# Tuning a minibinder against a bacterial metallopeptidase

The starting design was a 79-residue minibinder with three helices, the first of which lay against its target, a bacterial protein of the metallopeptidase family.

Target sequence: MARADFQEILRQALDDLPELFRQALENVAVVVEDWPPDWLLDELEIPPDETLYGFYHGVPLPERSVSLTGNLPDKISIYRGPLVEDFPDPVELRRQIRVTLLHEIGHYFGMDEEDLGRIGYE

Starting design: GSVKFTKQDMRFIIKIKAIMGKQAGKNEEDVLEEIKEELIKVLKEAGEVDEEEAKEIVEDIEKEIEEEIKEVYEELLNQ

The predicted pose of the binder on its target:
């Protein structure tokens, strides 16, 4: 899948989000990368037969102080390679990108993997 | 296919609004009302229900909303 086609599906997935979540992303850059870097997979202890679809980089909202507000870049990385590999059908890809986005938005709000698992955004 | 608004999405909104409300120093009762209003709005935006139906759905889960708010407020107090 060409990068431009992936970008369009990502845009569609972003438009699918309720307004509350789109407003949360006004302060967070959503960036497409081809693959998660090896250092990140190692740091997260991701096994070789698993992968990473997205990652939130930044200080979660509940951990922010007034002095940090607006001074740190926040970023959600969306990894095109693993997503396209695992979800080649555009309909399923759009759904998985939505789940991935919501998962990383959850981290922005301070949720951990247990919280996101209970909600069902894995 | 189309993307459906799910029970998972509602639970997510409830938790996010509770976290935001606590961060803003709002009491739990005010947050409850804000969550109810937001859920009604989002259910109507999904296009599957009208306002009266959305209100009934939210009323049916109001106890669950209250429990989630309480959990968030107690959890953050220990930090």
């Amino acid at each position: 899948m060409a990068r431009a086609d992936f970008q369009e599906i990502l845009r569609q997935a972003l438009d699918d989000l309720p307004e509350l979540f789109r407003q949360a992303l006004e302060n967070v850059a959503v960036v497409v990368e081809d693959w998660p870097p090896d250092w990140l997979l190692d740091e997260l202890e991701i096994p070789p037969d698993e992968t990473l679809y997205g990652f939130y980089h930044g200080v979660p909202l509940p951990e922010r102080s007034v002095s940090l507000t607006g001074n740190l870049p926040d970023k959600i990385s969306i990894y095109r390679g693993p997503l396209v590999e695992d979800f080649p059908d555009p309909v399923e890809l759009r759904r998985q990108i939505r789940v991935t986005l919501l998962h990383e938005i959850g981290h922005y709000f301070g949720m951990d993997e247990e919280d996101l698992g209970r909600i069902g955004y894995e | 296919g189309s993307v459906k608004f799910t029970k998972q999405d509602m639970r997510f909104i409830i938790k996010i609004k509770a976290i935001m409300g606590k961060q803003a120093g709002k009491n739990e009762e005010d947050v409850l009302e804000e969550i109810k209003e937001e859920l009604i709005k989002v259910l109507k935006e999904a296009g599957e229900v009208d306002e009266e139906e959305a209100k009934e759905i939210v009323e049916d889960i109001e106890k669950e909303i209250e429990e989630e708010i309480k959990e968030v407020y107690e959890e953050l107090l220990n930090q």

On helix 1, the binder's Phe12 sat in a hydrophobic pocket that included target Phe21, Ile105 and Tyr121, while its Asp9 paired with target Arg98. Helix 2 reached target Pro18, and helix 3 passed target Asp115 and Arg118. All structures and outcomes here came from comparing computer predictions of the interface, not from measurements.

## Round 1: Phe12Met/Glu75Lys

The binder's Phe12 filled the pocket, and its Glu75 lay near another acid, target Asp115. Computed against the starting design, Phe12Met/Glu75Lys was positive for binding and became the parent sequence, the best so far and the base for further mutations.

Met12 stayed in the pocket, and Lys75 formed salt bridges with target Asp112 and Asp115. Turning repulsion into attraction plausibly helped, though neither mutation was tested alone.

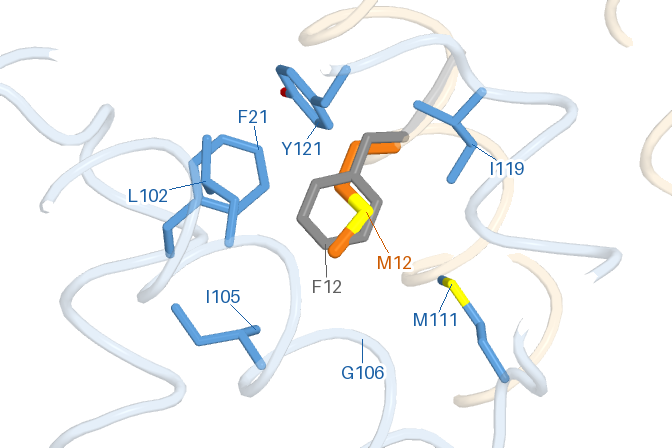
Phe12Met near target Phe21, Ile105, Met111 and Tyr121, with the old side chain gray, the new one orange and target residues blue. Throughout, dashed lines are the polar contacts of just the one model drawn; a bond that most other predictions lack is treated as absent in the text.

## Round 2: Lys15His/Ile19Val

Binder Lys15 paired with target Asp115, and binder Ile19 rested against target Phe109 and Met111. As a result of Lys15His/Ile19Val, predicted affinity decreased sharply.

His15 made no salt bridge, Val19 shifted to target Pro62, and binder Arg11 lost its hydrogen bond to the backbone of target Ile119. Either mutation could have been responsible.

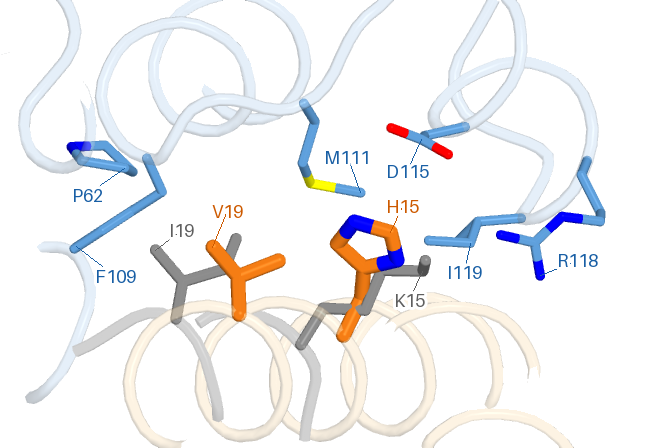
Lys15His/Ile19Val with target Pro62, Phe109, Met111 and Asp115.

## Round 3: Met20Ala/Glu38Lys

The binder's Met20 leaned on target Phe109, while its Glu38 grazed target Leu20. Against the parent sequence, Met20Ala/Glu38Lys was predicted to bind far more weakly.

The variant could not be placed reliably on the target, leaving no contacts to explain the loss.

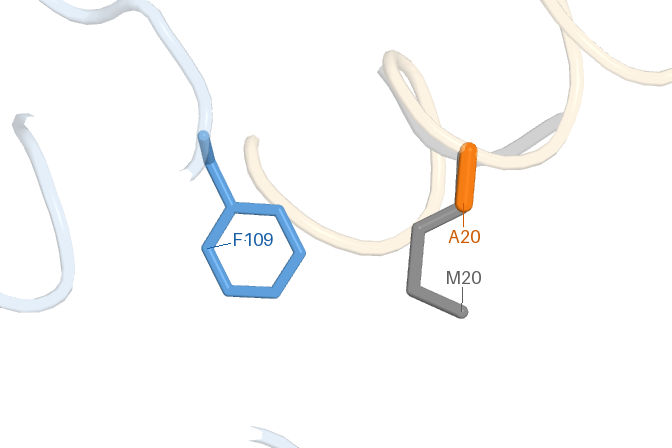
Met20Ala beside target Phe109, with the variant laid onto the earlier design's pose.

## Round 4: Gln8Glu/Gln23Arg

On helix 1, binder Gln8 met target Ile119, Gly120 and Tyr121, and binder Gln23 met target Pro62. When Gln8Glu/Gln23Arg was made, modelled binding stayed about level, and the pair was not kept.

Glu8 had the same neighbors, while Arg23 hydrogen-bonded to the backbone of target Leu61 and Pro62. Bonds at an interface's edge compete with water and may be worth little.

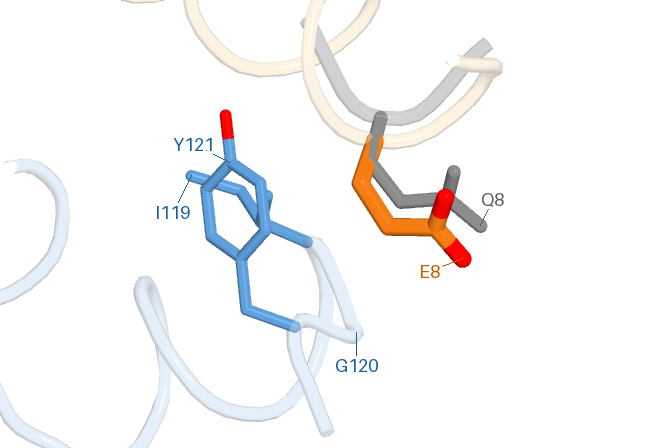
Gln8Glu with target Ile119, Gly120 and Tyr121.

## Round 5: Ile19Val

Ile19Val alone shortened the binder side chain lying against target Phe109 and Met111. The predicted binding verdict was strongly unfavorable.

Val19 touched target Pro62 and Phe109 but no longer Met111, and binder Arg11 again lost its hydrogen bond. The smaller side chain may have let helix 1 settle differently. This mutation was enough to account for round 2.

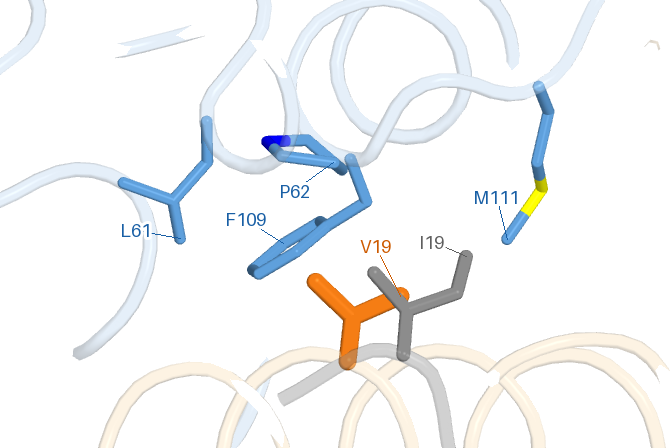
Ile19Val with target Leu61, Pro62, Phe109 and Met111.

## Round 6: Val42His

Val42, on the binder's second helix, only brushed target Pro18. Computed against the parent sequence, Val42His was positive for binding and was carried forward.

His42 lay against target Pro18 and Leu20 and hydrogen-bonded to the latter's backbone. Histidine probably suited the spot because it reaches farther than valine and carries a hydrogen-bond donor.

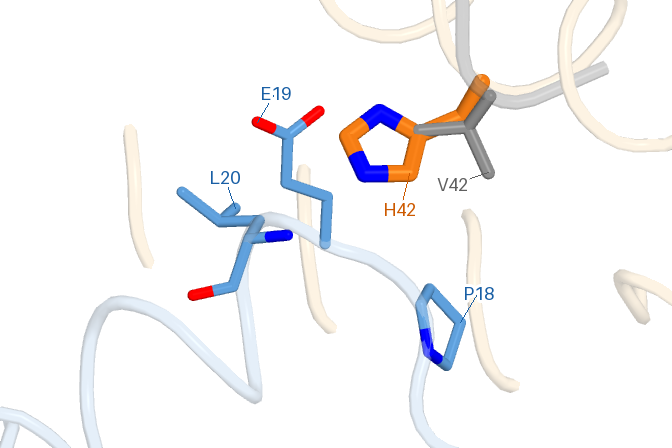
Val42His with target Pro18, Glu19 and Leu20.

## Round 7: Asn27Ser

Asn27 sat in a binder loop without lasting target contact. After Asn27Ser, predicted affinity held, and the parent sequence was retained.

Ser27 also stayed clear of the target. Binder Gln23 lost a hydrogen bond to the backbone of target Pro62, suggesting that this bond mattered little.

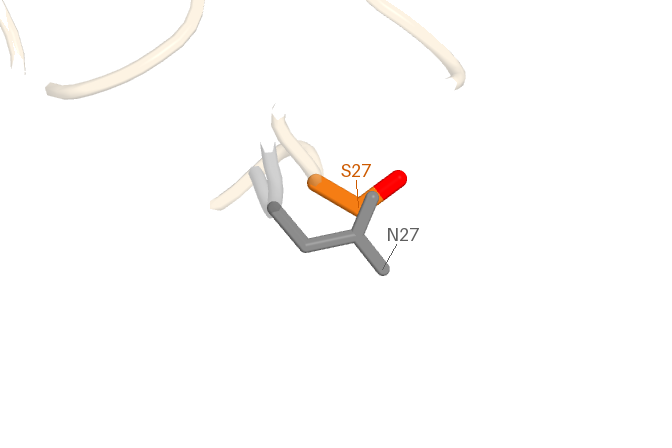
Asn27Ser, with no target residue close enough to draw.

## Round 8: Arg11Gln

Binder Arg11 lay against target Ile119 and hydrogen-bonded to its backbone. Compared with the parent sequence, Arg11Gln was much weaker in predicted binding.

Gln11 kept the contact but not the bond, and a new salt bridge from binder Glu68 to target Arg118 did not compensate. Arginine's length and charge probably suit the backbone at the end of this target helix.

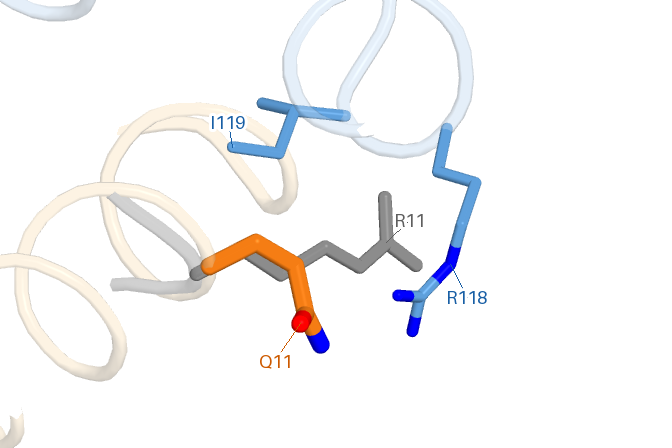
Arg11Gln with target Arg118 and Ile119.

## Round 9: Gln8Glu/Lys15Met

Binder Gln8 lay along target Ile119 to Tyr121, while binder Lys15 touched target Met111 and paired with Asp115. With Gln8Glu/Lys15Met in the binder, expected binding stayed put, and neither mutation was adopted.

Glu8 kept its neighbors, and Met15 touched target Met111, Asp115 and Ile119. Added hydrophobic contact may have offset the lost salt bridge, as may a pairing of binder Glu68 with target Arg118.

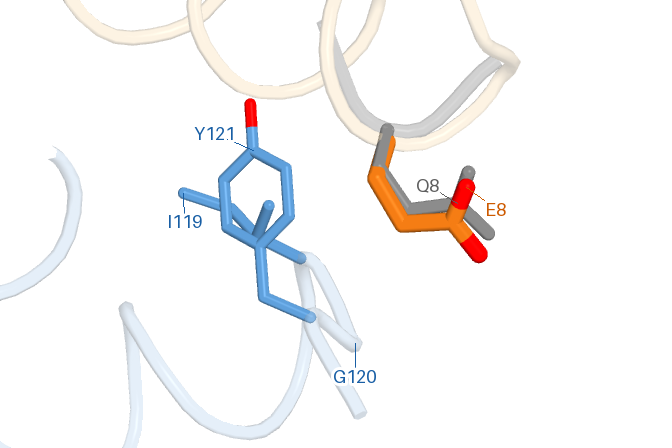
Gln8Glu beside target Ile119, Gly120 and Tyr121.

## Round 10: Ser2Pro/Gln8Glu

The binder's Ser2 had no regular partner, while its Gln8 backbone hydrogen-bonded to target Tyr121. For Ser2Pro/Gln8Glu, the computed binding verdict was neutral, so the parent sequence stood.

Pro2 remained free and Glu8 preserved the existing contacts, which fits the outcome.

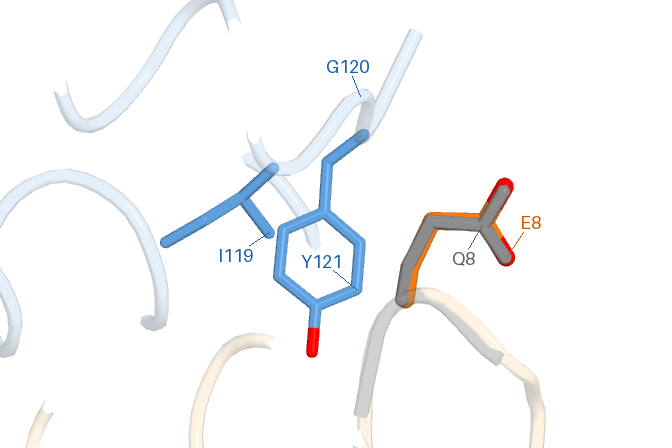
Gln8Glu alongside target Ile119, Gly120 and Tyr121.

## Round 11: Lys15Leu/Met20Ile/Gln23Tyr/Glu45Lys

The binder's Lys15, Met20 and Gln23 contacted target Asp115, Phe109 and Pro62, respectively, and its Glu45 sat near the like-charged target Glu19. Computed against the parent sequence, Lys15Leu/Met20Ile/Gln23Tyr/Glu45Lys was strongly negative for binding.

No trustworthy bound structure emerged, and the loss could not be assigned to any one mutation.

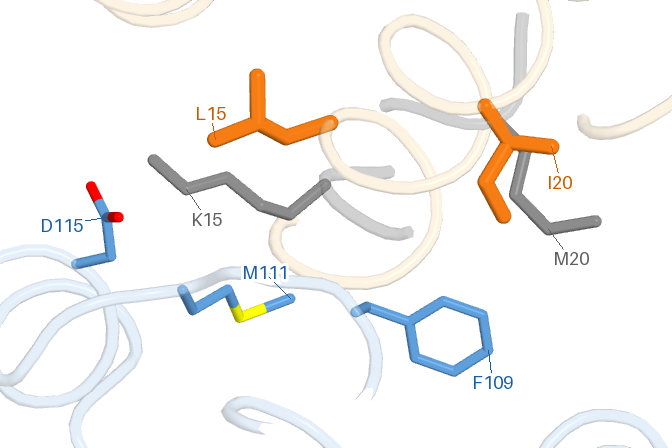
Met20Ile and Lys15Leu with target Phe109, Met111 and Asp115, the variant laid onto the earlier design's pose.

## Round 12: Gln8Glu/Met12Leu

Binder Gln8 bordered target Gly120, and binder Met12 nestled among target Phe21, Ile105, Met111, Ile119 and Tyr121. As a result of Gln8Glu/Met12Leu, predicted affinity fell steeply.

Leu12 touched target Leu102 in place of Ile105, and Glu8 lacked the backbone bond to target Tyr121. Since Gln8Glu had appeared in three neutral variants, leucine was the likelier cause, its branched shape perhaps fitting less well than flexible methionine.

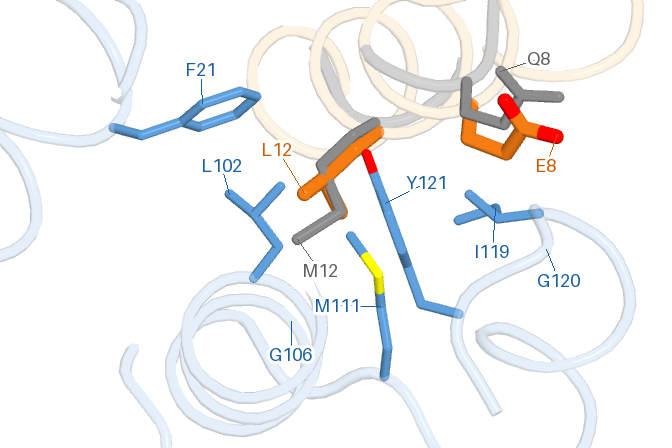
Met12Leu and Gln8Glu with target Phe21, Leu102, Met111, Ile119 and Tyr121.

## Round 13: Lys15Arg

Binder Lys15 touched target Met111 and formed a salt bridge with target Asp115. Against the parent sequence, Lys15Arg gave weaker modelled binding.

Arg15 kept the bridge but left target Met111 and sat near the positive target Arg118. Binder Arg11 also lost its hydrogen bond, so the bulkier charged group may have disturbed its surroundings.

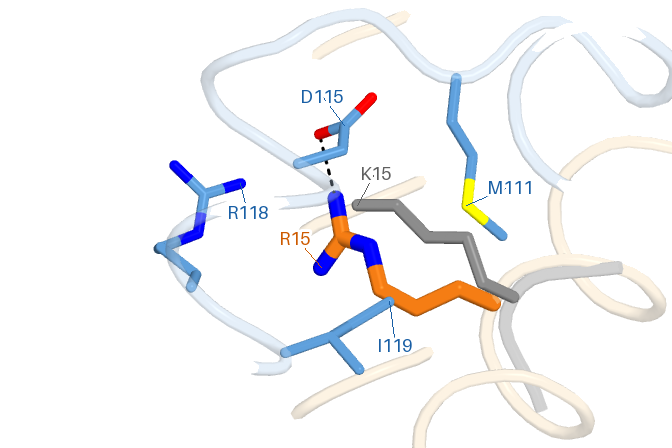
Lys15Arg with target Met111, Asp115, Arg118 and Ile119.

## Round 14: Gly1Met/Met20Arg/Glu38Asp/His42Val

The binder's Gly1 and Glu38 made only glancing contacts, its Met20 met target Phe109, and its His42 held target Pro18 and Leu20. When Gly1Met/Met20Arg/Glu38Asp/His42Val was made, predicted binding went far down.

Arg20 still reached target Phe109, but Met1, Asp38 and Val42 had no stable contacts. Undoing round 6 probably contributed, though the other mutations may have too.

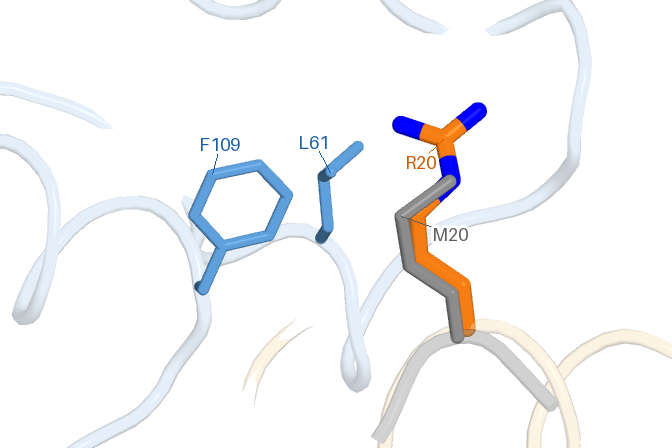
Met20Arg with target Leu61 and Phe109.

## Round 15: Val3Pro/Lys15Met/Met20Gln/Glu68Gln

The binder's Val3 touched target Asp16 and Arg98, its Lys15 paired with target Asp115, and its Met20 met target Phe109, while its Glu68 had no steady partner. For Val3Pro/Lys15Met/Met20Gln/Glu68Gln, the predicted binding verdict was favorable, and all four entered the parent sequence.

Met15 added contact with target Ile119, Gln20 only skimmed target Leu61 and Phe109, and Pro3 and Gln68 made no lasting contact. These contacts do not explain the gain, particularly as Lys15Met had been part of a neutral pair.

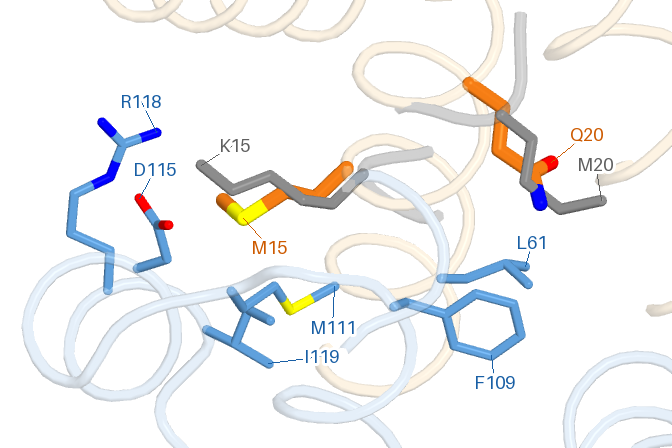
Lys15Met and Met20Gln with target Leu61, Phe109, Met111, Asp115 and Ile119.

## Round 16: Lys4Ile/Asn27Ser

Binder Lys4 grazed target Asp16, Pro18 and Arg98, while binder Asn27 remained off the interface. Computed against the new parent sequence, Lys4Ile/Asn27Ser was flat for binding and was set aside.

Ser27 stayed free, and the Ile4 backbone hydrogen-bonded to target Asp16 and Arg98. However, binder Ile13 and Ile16 lost contact with target Leu20, possibly cancelling any benefit.

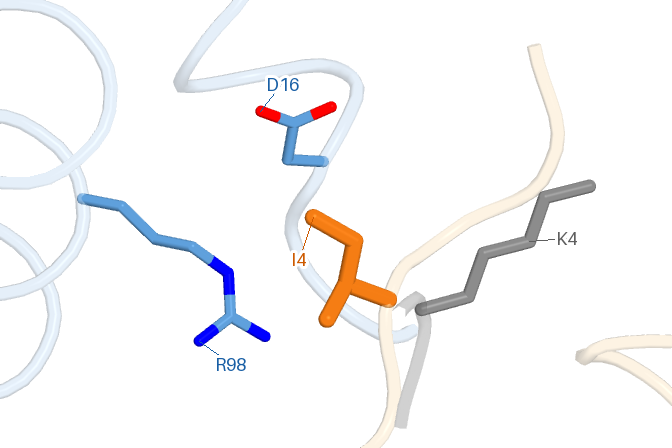
Lys4Ile with target Asp16 and Arg98.

## Round 17: Lys4Ile/Val49Ala

Lys4Ile/Val49Ala replaced the same lightly engaged lysine, plus a binder loop residue with no steady target contact. Predicted affinity held, and the parent sequence was unchanged.

Ala49 found no partner, and Ile4 repeated its hydrogen bonds. Binder Ile13 and Ile16 again left target Leu20, suggesting the same trade.

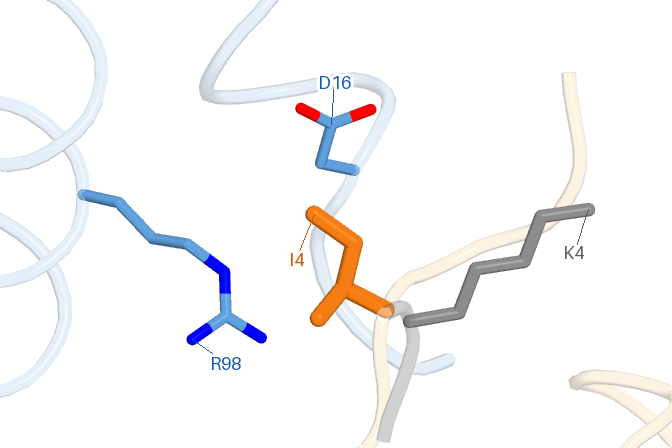
Lys4Ile beside target Asp16 and Arg98.

## Round 18: Ile19Leu/His42Leu

Binder Ile19 now only brushed target Pro62, Phe109 and Met111, while binder His42 bonded to the backbone of target Leu20. Relative to the parent sequence, Ile19Leu/His42Leu was predicted to bind far more weakly.

Leu19 made only light contact, Leu42 could not supply the hydrogen bond, and binder Lys41 lost its salt bridge with target Glu19. Losing histidine probably hurt, but position 19 had also proved sensitive.

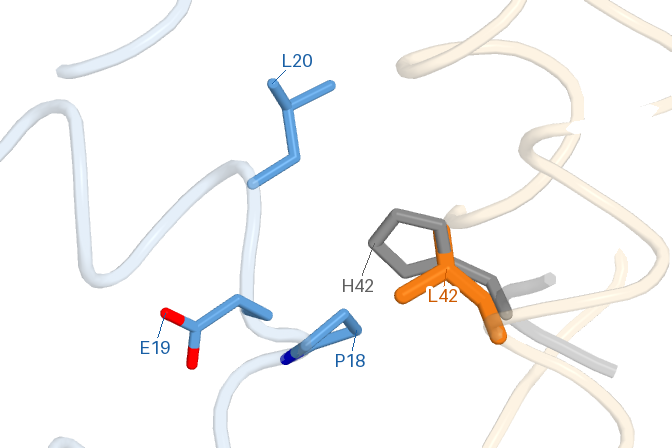
His42Leu with target Pro18, Glu19 and Leu20.

## The final design

The best design came from round 15. It carried Val3Pro/Phe12Met/Lys15Met/Met20Gln/Val42His/Glu68Gln/Glu75Lys, had a confidently modelled interface and was predicted to bind far better than the start.

Final sequence: GSPKFTKQDMRMIIMIKAIQGKQAGKNEEDVLEEIKEELIKHLKEAGEVDEEEAKEIVEDIEKEIEEQIKEVYEKLLNQ

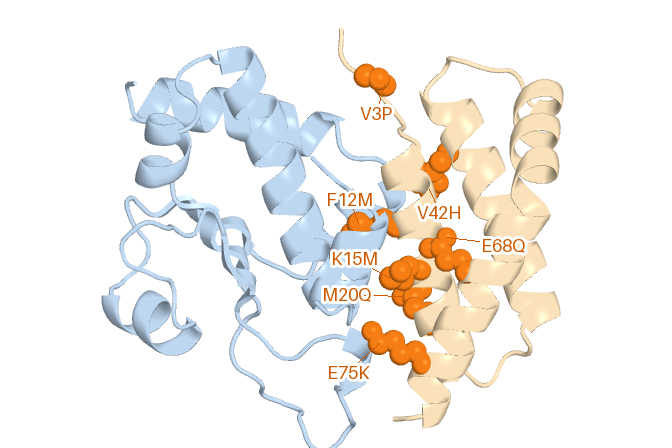
The final complex, with the target pale blue, the binder pale orange and side chains that differ from the start as orange spheres.

## What this target wants

The predictions favor a hydrophobic face on binder helix 1, with Met12 in the pocket and Ile13 and Ile16 covering target Leu20 and Phe21. Position 15 accepts methionine or lysine, and position 19 prefers isoleucine despite its light final contacts.

Around that core, they favor well-placed polar groups: binder Asp9 facing target Arg98, binder Arg11 and His42 bonding to the target backbone at Ile119 and Leu20, and binder Lys75 facing the acidic target patch of Asp112, Glu114 and Asp115.

In the binder, they argue against glutamine at 11, arginine at 15, valine at 19 or 42 and, less certainly, leucine at 12 or 42. Extra hydrogen bonds at the edges, from positions 4 and 23, came with no predicted gain.